# Point mutations in a minibinder against a DUF5615 domain-containing protein

The target was a DUF5615 domain-containing protein from Actinomycetota.

Target sequence: MRLLLDEMLSRSIAEGLRRRGHDAIALTEDPSWVSLGDAEVLDLARTERRALVTNNVADFRALHLQATEPSAAGHFGIIFLSSRRRRRKSDTGPIIKALEEMLATHAQDDALANSEAWL

Starting binder sequence: SLTEEAIEELGREARKEINELKREVERATDPDEEYDLLDELRKVIKRFLREYKRRFGNRESEVLEWLRRAGLELRRLLQEWYENN

Here is the predicted structure of the unmutated complex.
């Protein structure tokens, strides 16, 4: 499974995952993506066959419902960070480890297709 | 033109709201409050970018450039937040 991290998450998470051999990128790593709205971010993830990782539960849950309607395009997964997870620099390691555990049980790009998951 | 006047009006509204939120970020004393304010700032910037696209498409302007730079500045502020917390 390949990942796209939204802009509120530290790019160090994506960098740490890549050092561990995973295919992960952060929105903040490409300046040309700065103008993308949330719907466009989910569409970018879909076209690149990536699951989206985000702390923005309300907006992306709404987009999930729209994307999974009959005849909608779908997506390759949305992974929500629990509000209990702190996101400070000392929390980067635990988040990387939790994502790596999820990746170990979801090897295929479509493992979370049209699904929501919680980290 | 009327289109240029509409763009400039959107730019004045955007600068007002975005700069006010930036001042709130600067005043925050709790790092968790600061993070939440940065997330709110992100949402406001994206709202103005969405409204710009809706009304004016891909038309280039000083206002669109300013909004893009505001988005890049938000990314820098988030990076600084992570470095300090």
């Amino acid at each position: 499974m390949r990942l796209l991290l939204d802009e509120m998450l530290s790019r160090s998470i994506a960098e740490g995952l890549r050092r561990r051999g995973h295919d992960a990128i952060a929105l903040t790593e490409d300046p040309s993506w700065v103008s993308l709205g949330d719907a466009e971010v989910l569409d970018l993830a879909r076209t690149e066959r990536r699951a989206l990782v985000t702390n923005n539960v309300a907006d992306f849950r709404a987009l999930h419902l729209q994307a999974t309607e009959p005849s909608a395009a779908g997506h390759f997964g949305i992974i929500f960070l629990s509000s209990r997870r702190r996101r400070r620099k000392s929390d980067t390691g635990p988040i990387i480890k939790a994502l790596e555990e999820m990746l170990a049980t979801h090897a295929q790009d479509d493992a979370l297709a049209n699904s929501e998951a919680w980290l | 033109s009327l289109t240029e006047e509409a763009i400039e009006e959107l730019g004045r509204e955007a600068r007002k709201e975005i700069n006010e939120l930036k001042r709130e970020v600067e005043r925050a004393t709790d790092p968790d409050e600061e993070y939440d304010l940065l997330d709110e700032l992100r949402k406001v910037i994206k709202r103005f970018l969405r409204e710009y696209k809706r009304r004016f498409g891909n038309r280039e302007s000083e206002v669109l450039e300013w909004l893009r730079r505001a988005g890049l500045e938000l990314r820098r502020l988030l990076q600084e937040w992570y470095e300090n917390n």

All structures and outcomes were computed rather than measured, with each effect drawn from a comparison of predicted interfaces.

## 1. Tyr82 to His

Mutating binder Tyr82 to His left the predicted hold on the target about the same as in the parent, here the starting design. From helix 3, tyrosine had hydrogen-bonded to the backbone of target Met8 and Ser10 and rested against Leu9, Ser10 and Arg87. Histidine kept only the Met8 bond and the Ser10 packing. Elsewhere, binder Arg75 gained a hydrogen bond, while Tyr35 and Lys53 lost bonds to target Asn55 and Ser35. The contacts did not explain why these losses were tolerated. The parent was kept.

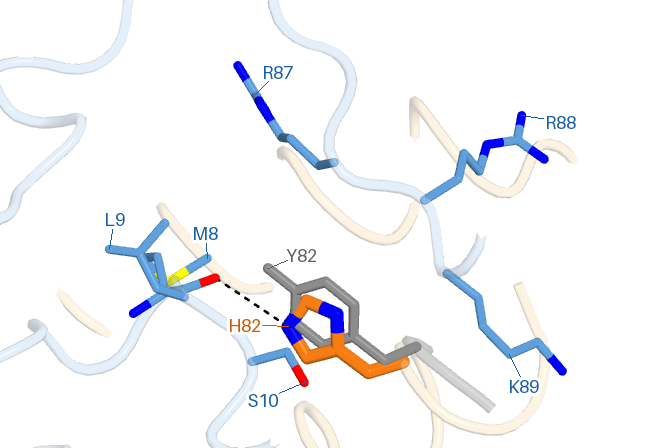
Tyr82 to His, with the old side chain in gray, the new one in orange and target residues, including Met8, Leu9, Ser10 and Arg87, in blue. Dashes in these pictures mark polar contacts in a single prediction; the discussion ignores those that don't recur across predictions.

## 2. Arg75 to Phe

With Arg75 to Phe, the target was predicted to be held about equally tightly. This helix 3 arginine had hydrogen-bonded to the backbone of target Leu27 and Asp30. Phenylalanine lost those bonds but stayed against target Thr28 and Val34 and reached Glu7. Binder Leu78 and Gln79 also gained contacts with target Glu7 and Arg11, respectively, which may have offset the loss. Arg75 was retained.

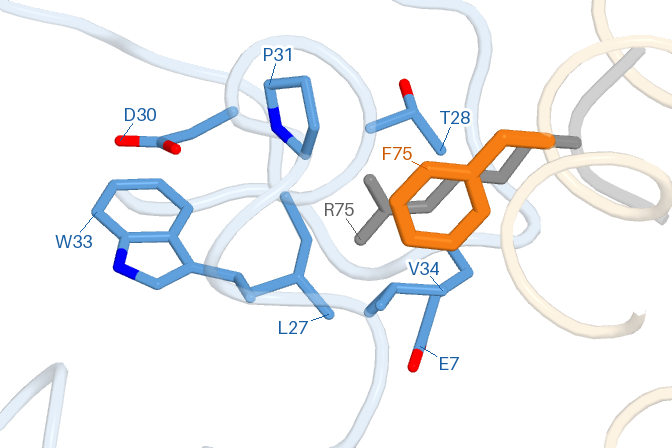
Arg75 to Phe, with target Glu7, Leu27, Thr28, Asp30 and Val34.

## 3. Arg68 to Tyr

Binding was modelled for Arg68 to Tyr, and the result was a gain over the parent. The arginine, on helix 3, had only grazed target Val34, whereas tyrosine lay against target Ser35. A rigid ring probably covered this patch better than a flexible, charged chain. This design became the parent.

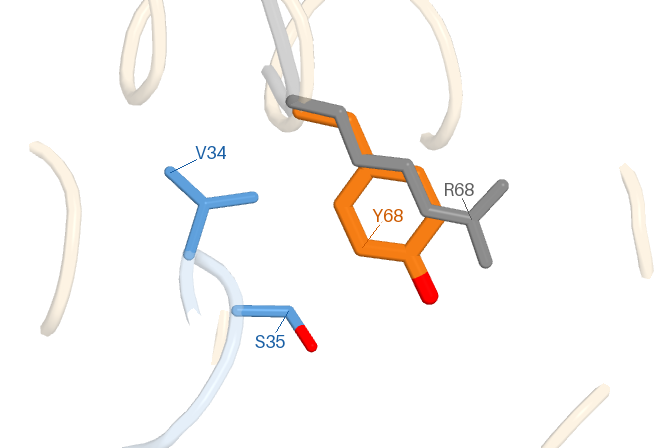
Arg68 to Tyr, with target Val34 and Ser35.

## 4. Leu49 to Phe

The Leu49 to Phe design was predicted to bind the target better than the parent. Both side chains reached from helix 2 to target Ser35, so no new partner accounted for the gain. The larger, flatter ring may have fitted more closely against that loop residue. The mutation was carried forward with Tyr68 as the new parent.

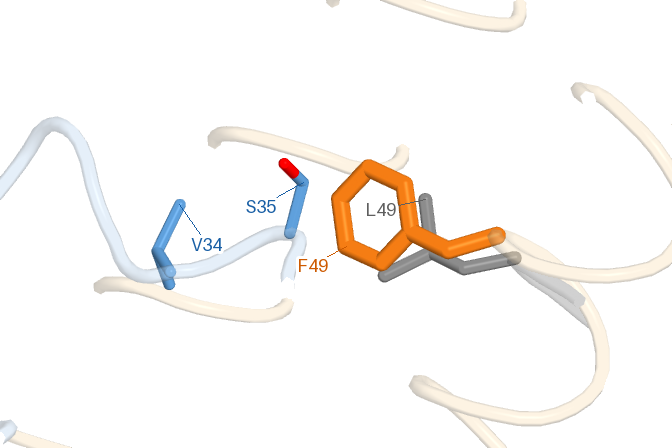
Leu49 to Phe, with target Val34 and Ser35.

## 5. Arg42 to Met

In this binder, Arg42 to Met reduced predicted binding. The helix 2 arginine had formed a salt bridge with target Asp38 while lying along Glu7 and Met8. Methionine kept only the Met8 contact, and binder Lys46 lost its hydrogen bond to the backbone of target Val34. A long nonpolar chain apparently could not replace a positive charge beside these acidic residues. The mutation was discarded.

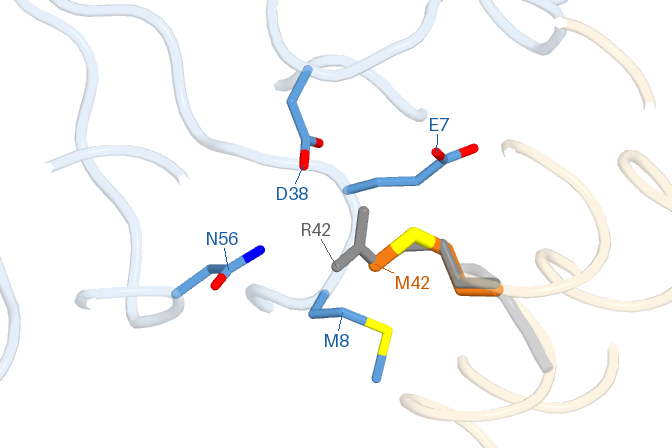
Arg42 to Met, with target Glu7, Met8 and Asp38.

## 6. Asp39 to Leu

Asp39 to Leu left the computed hold on the target essentially as it was. Either residue at this helix 2 position touched target Met8. Binder Tyr35 gained a hydrogen bond to target Arg87, and binder Arg42 a salt bridge to target Glu7. Neither these additions nor a more hydrophobic neighbour for Met8 brought an evident advantage, and Asp39 stayed.

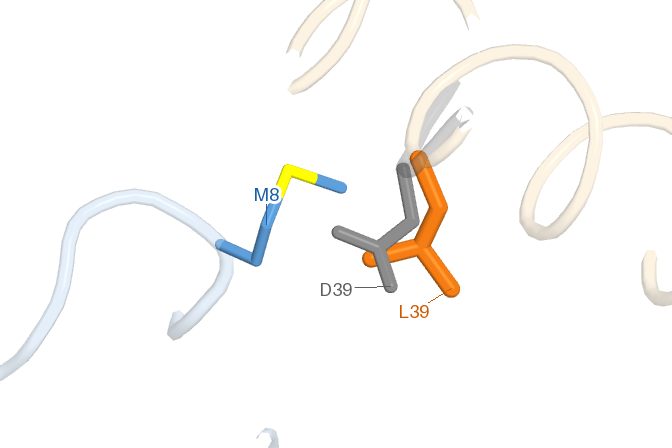
Asp39 to Leu, with target Met8.

## 7. Lys46 to Met

With Lys46 to Met, the target was expected to be held more weakly. From helix 2, lysine had paired with target Glu7, hydrogen-bonded to the backbone of Val34 and Leu36, and lain against Leu36 and Gly37. Methionine touched only Gly37, and a new contact between binder Tyr68 and target Pro31 did not compensate. The charged amino group probably mattered because it could engage a carboxylate and backbone carbonyls together. Lys46 was retained.

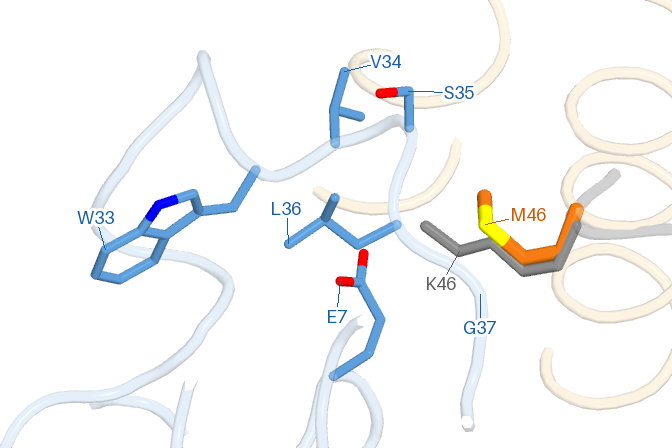
Lys46 to Met, with target Glu7, Val34, Leu36 and Gly37.

## 8. Lys53 to Ala

Binding was computed for Lys53 to Ala, and the result was approximate parity with the parent. This helix 2 lysine had made a salt bridge to target Glu40 and a hydrogen bond to the Ser35 backbone, while alanine made no lasting contact. Polar interactions can yield little net benefit when water competes for the same groups, which may have applied here. The parent was unchanged.

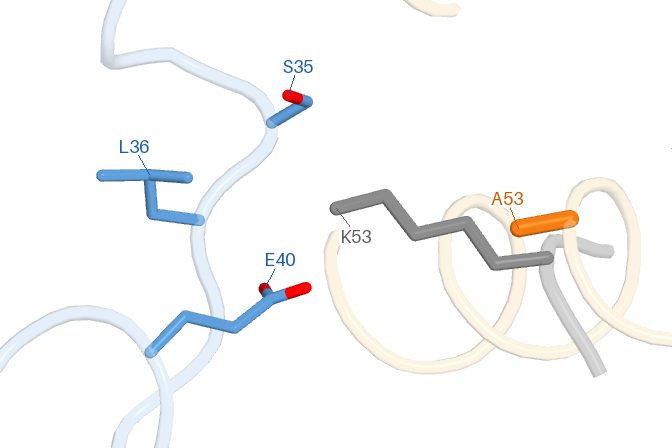
Lys53 to Ala, with target Ser35, Leu36 and Glu40.

## 9. Arg75 to Gly

The Arg75 to Gly design was predicted to bind far worse. In the current parent, arginine formed a salt bridge with target Glu7, bonded to the backbone of Leu27 and Asp30, and lay across Glu7, Thr28 and Val34. Glycine kept none of this, and the contacts of binder Lys46 and Phe49 shifted. Since phenylalanine had been tolerated in the starting design, lost bulk was a likely cause, although glycine may also have destabilized helix 3. The mutation was rejected.

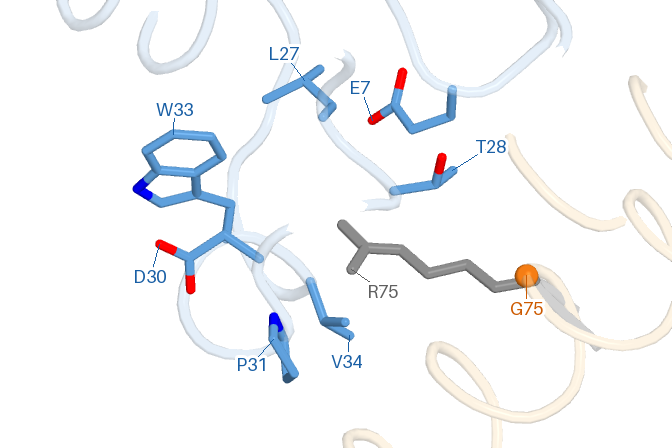
Arg75 to Gly, with target Glu7, Leu27, Thr28, Asp30 and Val34.

## 10. Glu83 to Ser

In this binder, Glu83 to Ser did not appreciably alter predicted binding. Position 83, near the end of helix 3, hydrogen-bonded to target Lys89 through its own backbone. Serine preserved that bond, suggesting that the acidic side chain was dispensable. The parent was kept.

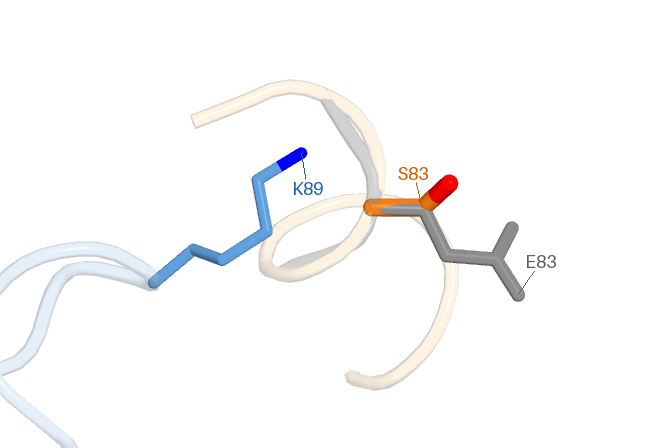
Glu83 to Ser, with target Lys89.

## 11. Phe49 to Ser

Phe49 to Ser left the predicted hold on the target looser than the parent's. The ring had rested on target Ser35, but the short serine made no persistent contact. Together with the earlier gain over leucine, this suggested that position 49 benefited from a side chain large enough to reach and cover the loop. Phe49 remained.

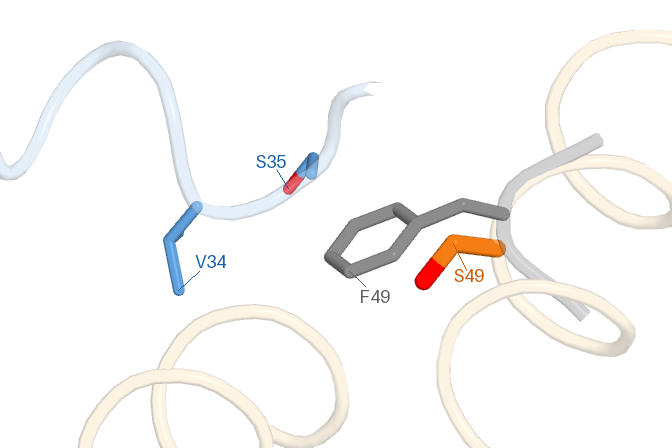
Phe49 to Ser, with target Val34 and Ser35.

## 12. Asp32 to Glu

With Asp32 to Glu, the target was predicted to be held about as tightly as before. Aspartate, early in helix 2, had paired with target Arg88, and the longer glutamate extended the salt bridges to Arg86 and Arg87. The cost of ordering and desolvating these flexible side chains may have cancelled any benefit. The mutation was not adopted.

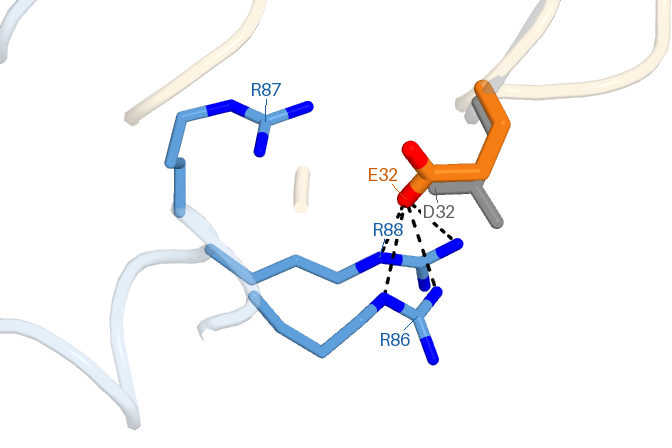
Asp32 to Glu, with target Arg86, Arg87 and Arg88.

## 13. Glu83 to Phe

Modelled binding for Glu83 to Phe came out level with the parent. The backbone hydrogen bond to target Lys89 persisted, and the ring found no additional partner. Aromatic bulk seemed to offer little where it had no target surface to cover. Glu83 stayed.

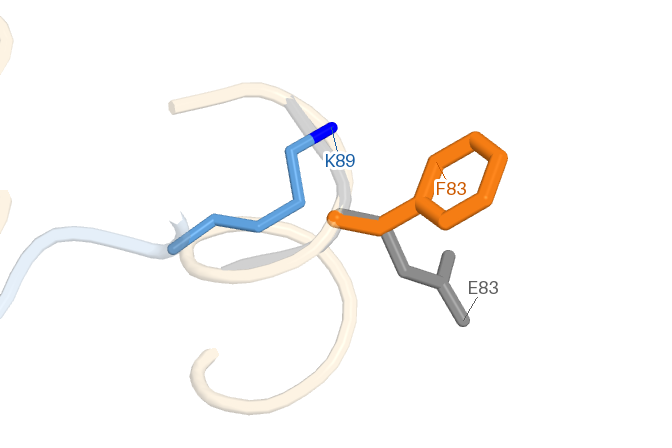
Glu83 to Phe, with target Lys89.

## 14. Tyr82 to Leu

The Tyr82 to Leu design was predicted to bind worse than the parent. Leucine still touched target Ser10 but lost the Leu9 contact and the hydrogen bonds to the Met8 and Ser10 backbone. Histidine, tolerated earlier, had kept both an aromatic ring and the Met8 bond, so either feature might have been what leucine lacked. Tyr82 was retained.

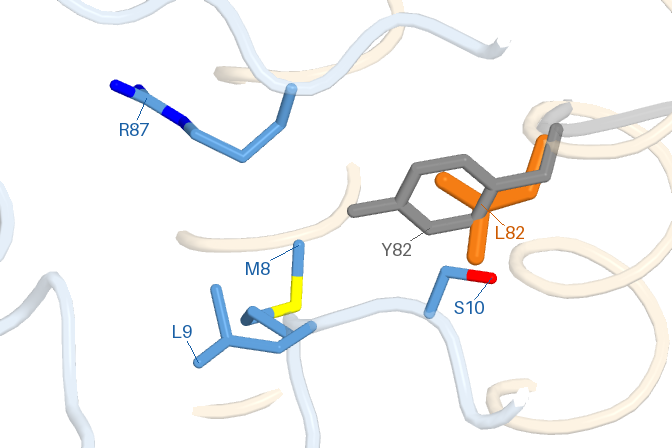
Tyr82 to Leu, with target Met8, Leu9 and Ser10.

## 15. Arg75 to Ser

In this binder, Arg75 to Ser sharply reduced predicted binding. Serine merely brushed target Thr28, giving up the Glu7 salt bridge, the bonds to Leu27 and Asp30, and the Val34 contact. Binder Lys46 and Phe49 shifted their contacts as they had with glycine. The similar outcome pointed to the missing large side chain more than to flexibility peculiar to glycine. The mutation was discarded.

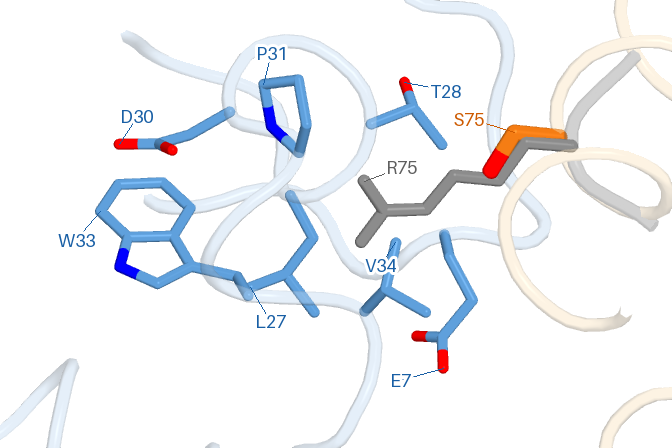
Arg75 to Ser, with target Glu7, Leu27, Thr28, Asp30 and Val34.

## 16. Tyr82 to Trp

Tyr82 to Trp left the modelled hold on the target much as it was. Tryptophan kept the hydrogen bond to the target Met8 backbone and the packing against Leu9 and Ser10, lost the Ser10 bond, and reached Thr92. Like histidine, it supported the inference that an aromatic side chain able to bond to Met8 sufficed here. The parent was kept.

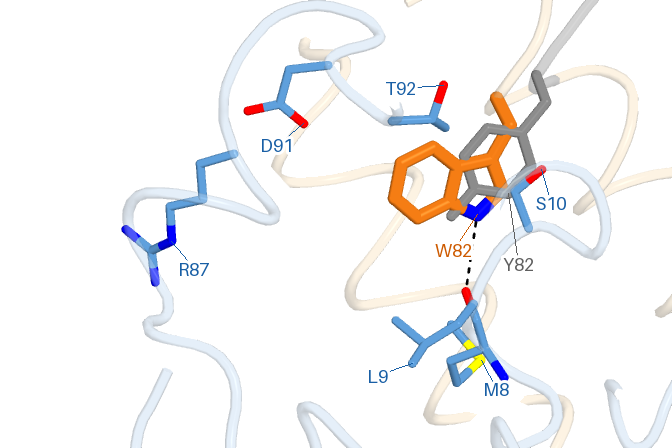
Tyr82 to Trp, with target Met8, Leu9, Ser10 and Thr92.

## 17. Glu83 to Tyr

With Glu83 to Tyr, the target was expected to be held about equally tightly. The backbone bond to target Lys89 again survived, and binder Tyr68 gained a hydrogen bond to the backbone of target Ser32 without evident benefit. Side-chain identity at position 83 appeared to matter little, and the mutation was not adopted.

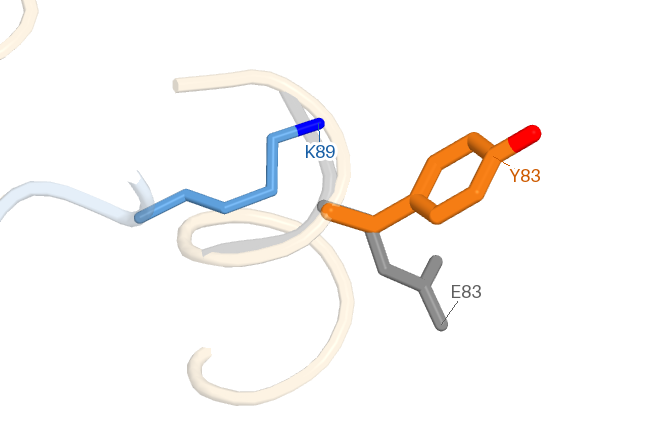
Glu83 to Tyr, with target Lys89.

## Final design and target preferences

The best design was design 4, which combined Arg68 to Tyr with Leu49 to Phe. It was predicted to bind far better than the starting design, and its interface was modelled with confidence.

Final binder sequence: SLTEEAIEELGREARKEINELKREVERATDPDEEYDLLDELRKVIKRFFREYKRRFGNRESEVLEWLYRAGLELRRLLQEWYENN

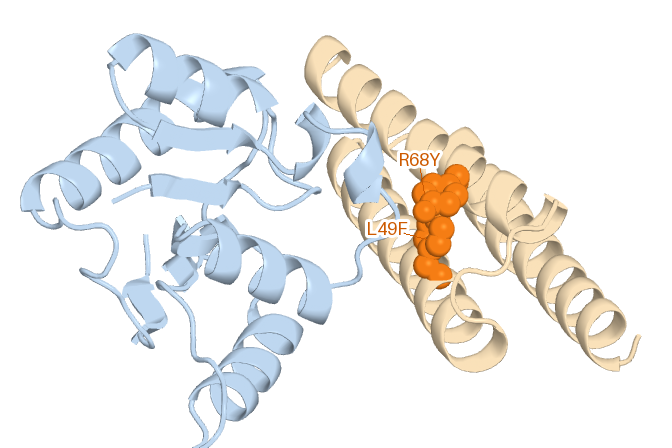
The final complex, with the target in pale blue, the binder in pale orange and the side chains of binder Phe49 and Tyr68 as orange spheres.

The predictions favored a binder whose helices 2 and 3 presented aromatic rings to target Val34 and Ser35, with phenylalanine at position 49 and tyrosine at 68. They also favored positive side chains at binder positions 42 and 46, facing target Glu7, Asp38 and the nearby backbone. Position 75 called for a large side chain, either arginine or, at least in the starting design, phenylalanine. Position 82 suited an aromatic residue able to hydrogen-bond to the target Met8 backbone.

Binder positions 32, 39, 53 and 83 tolerated the substitutions tried, without gain. Binder Pro31, Tyr35, Leu72, Leu78 and Trp81 also met the target, but their importance was untested. The changes to avoid, according to the predictions, were methionine at 42 or 46, serine at 49, leucine at 82 and, above all, a small residue at 75.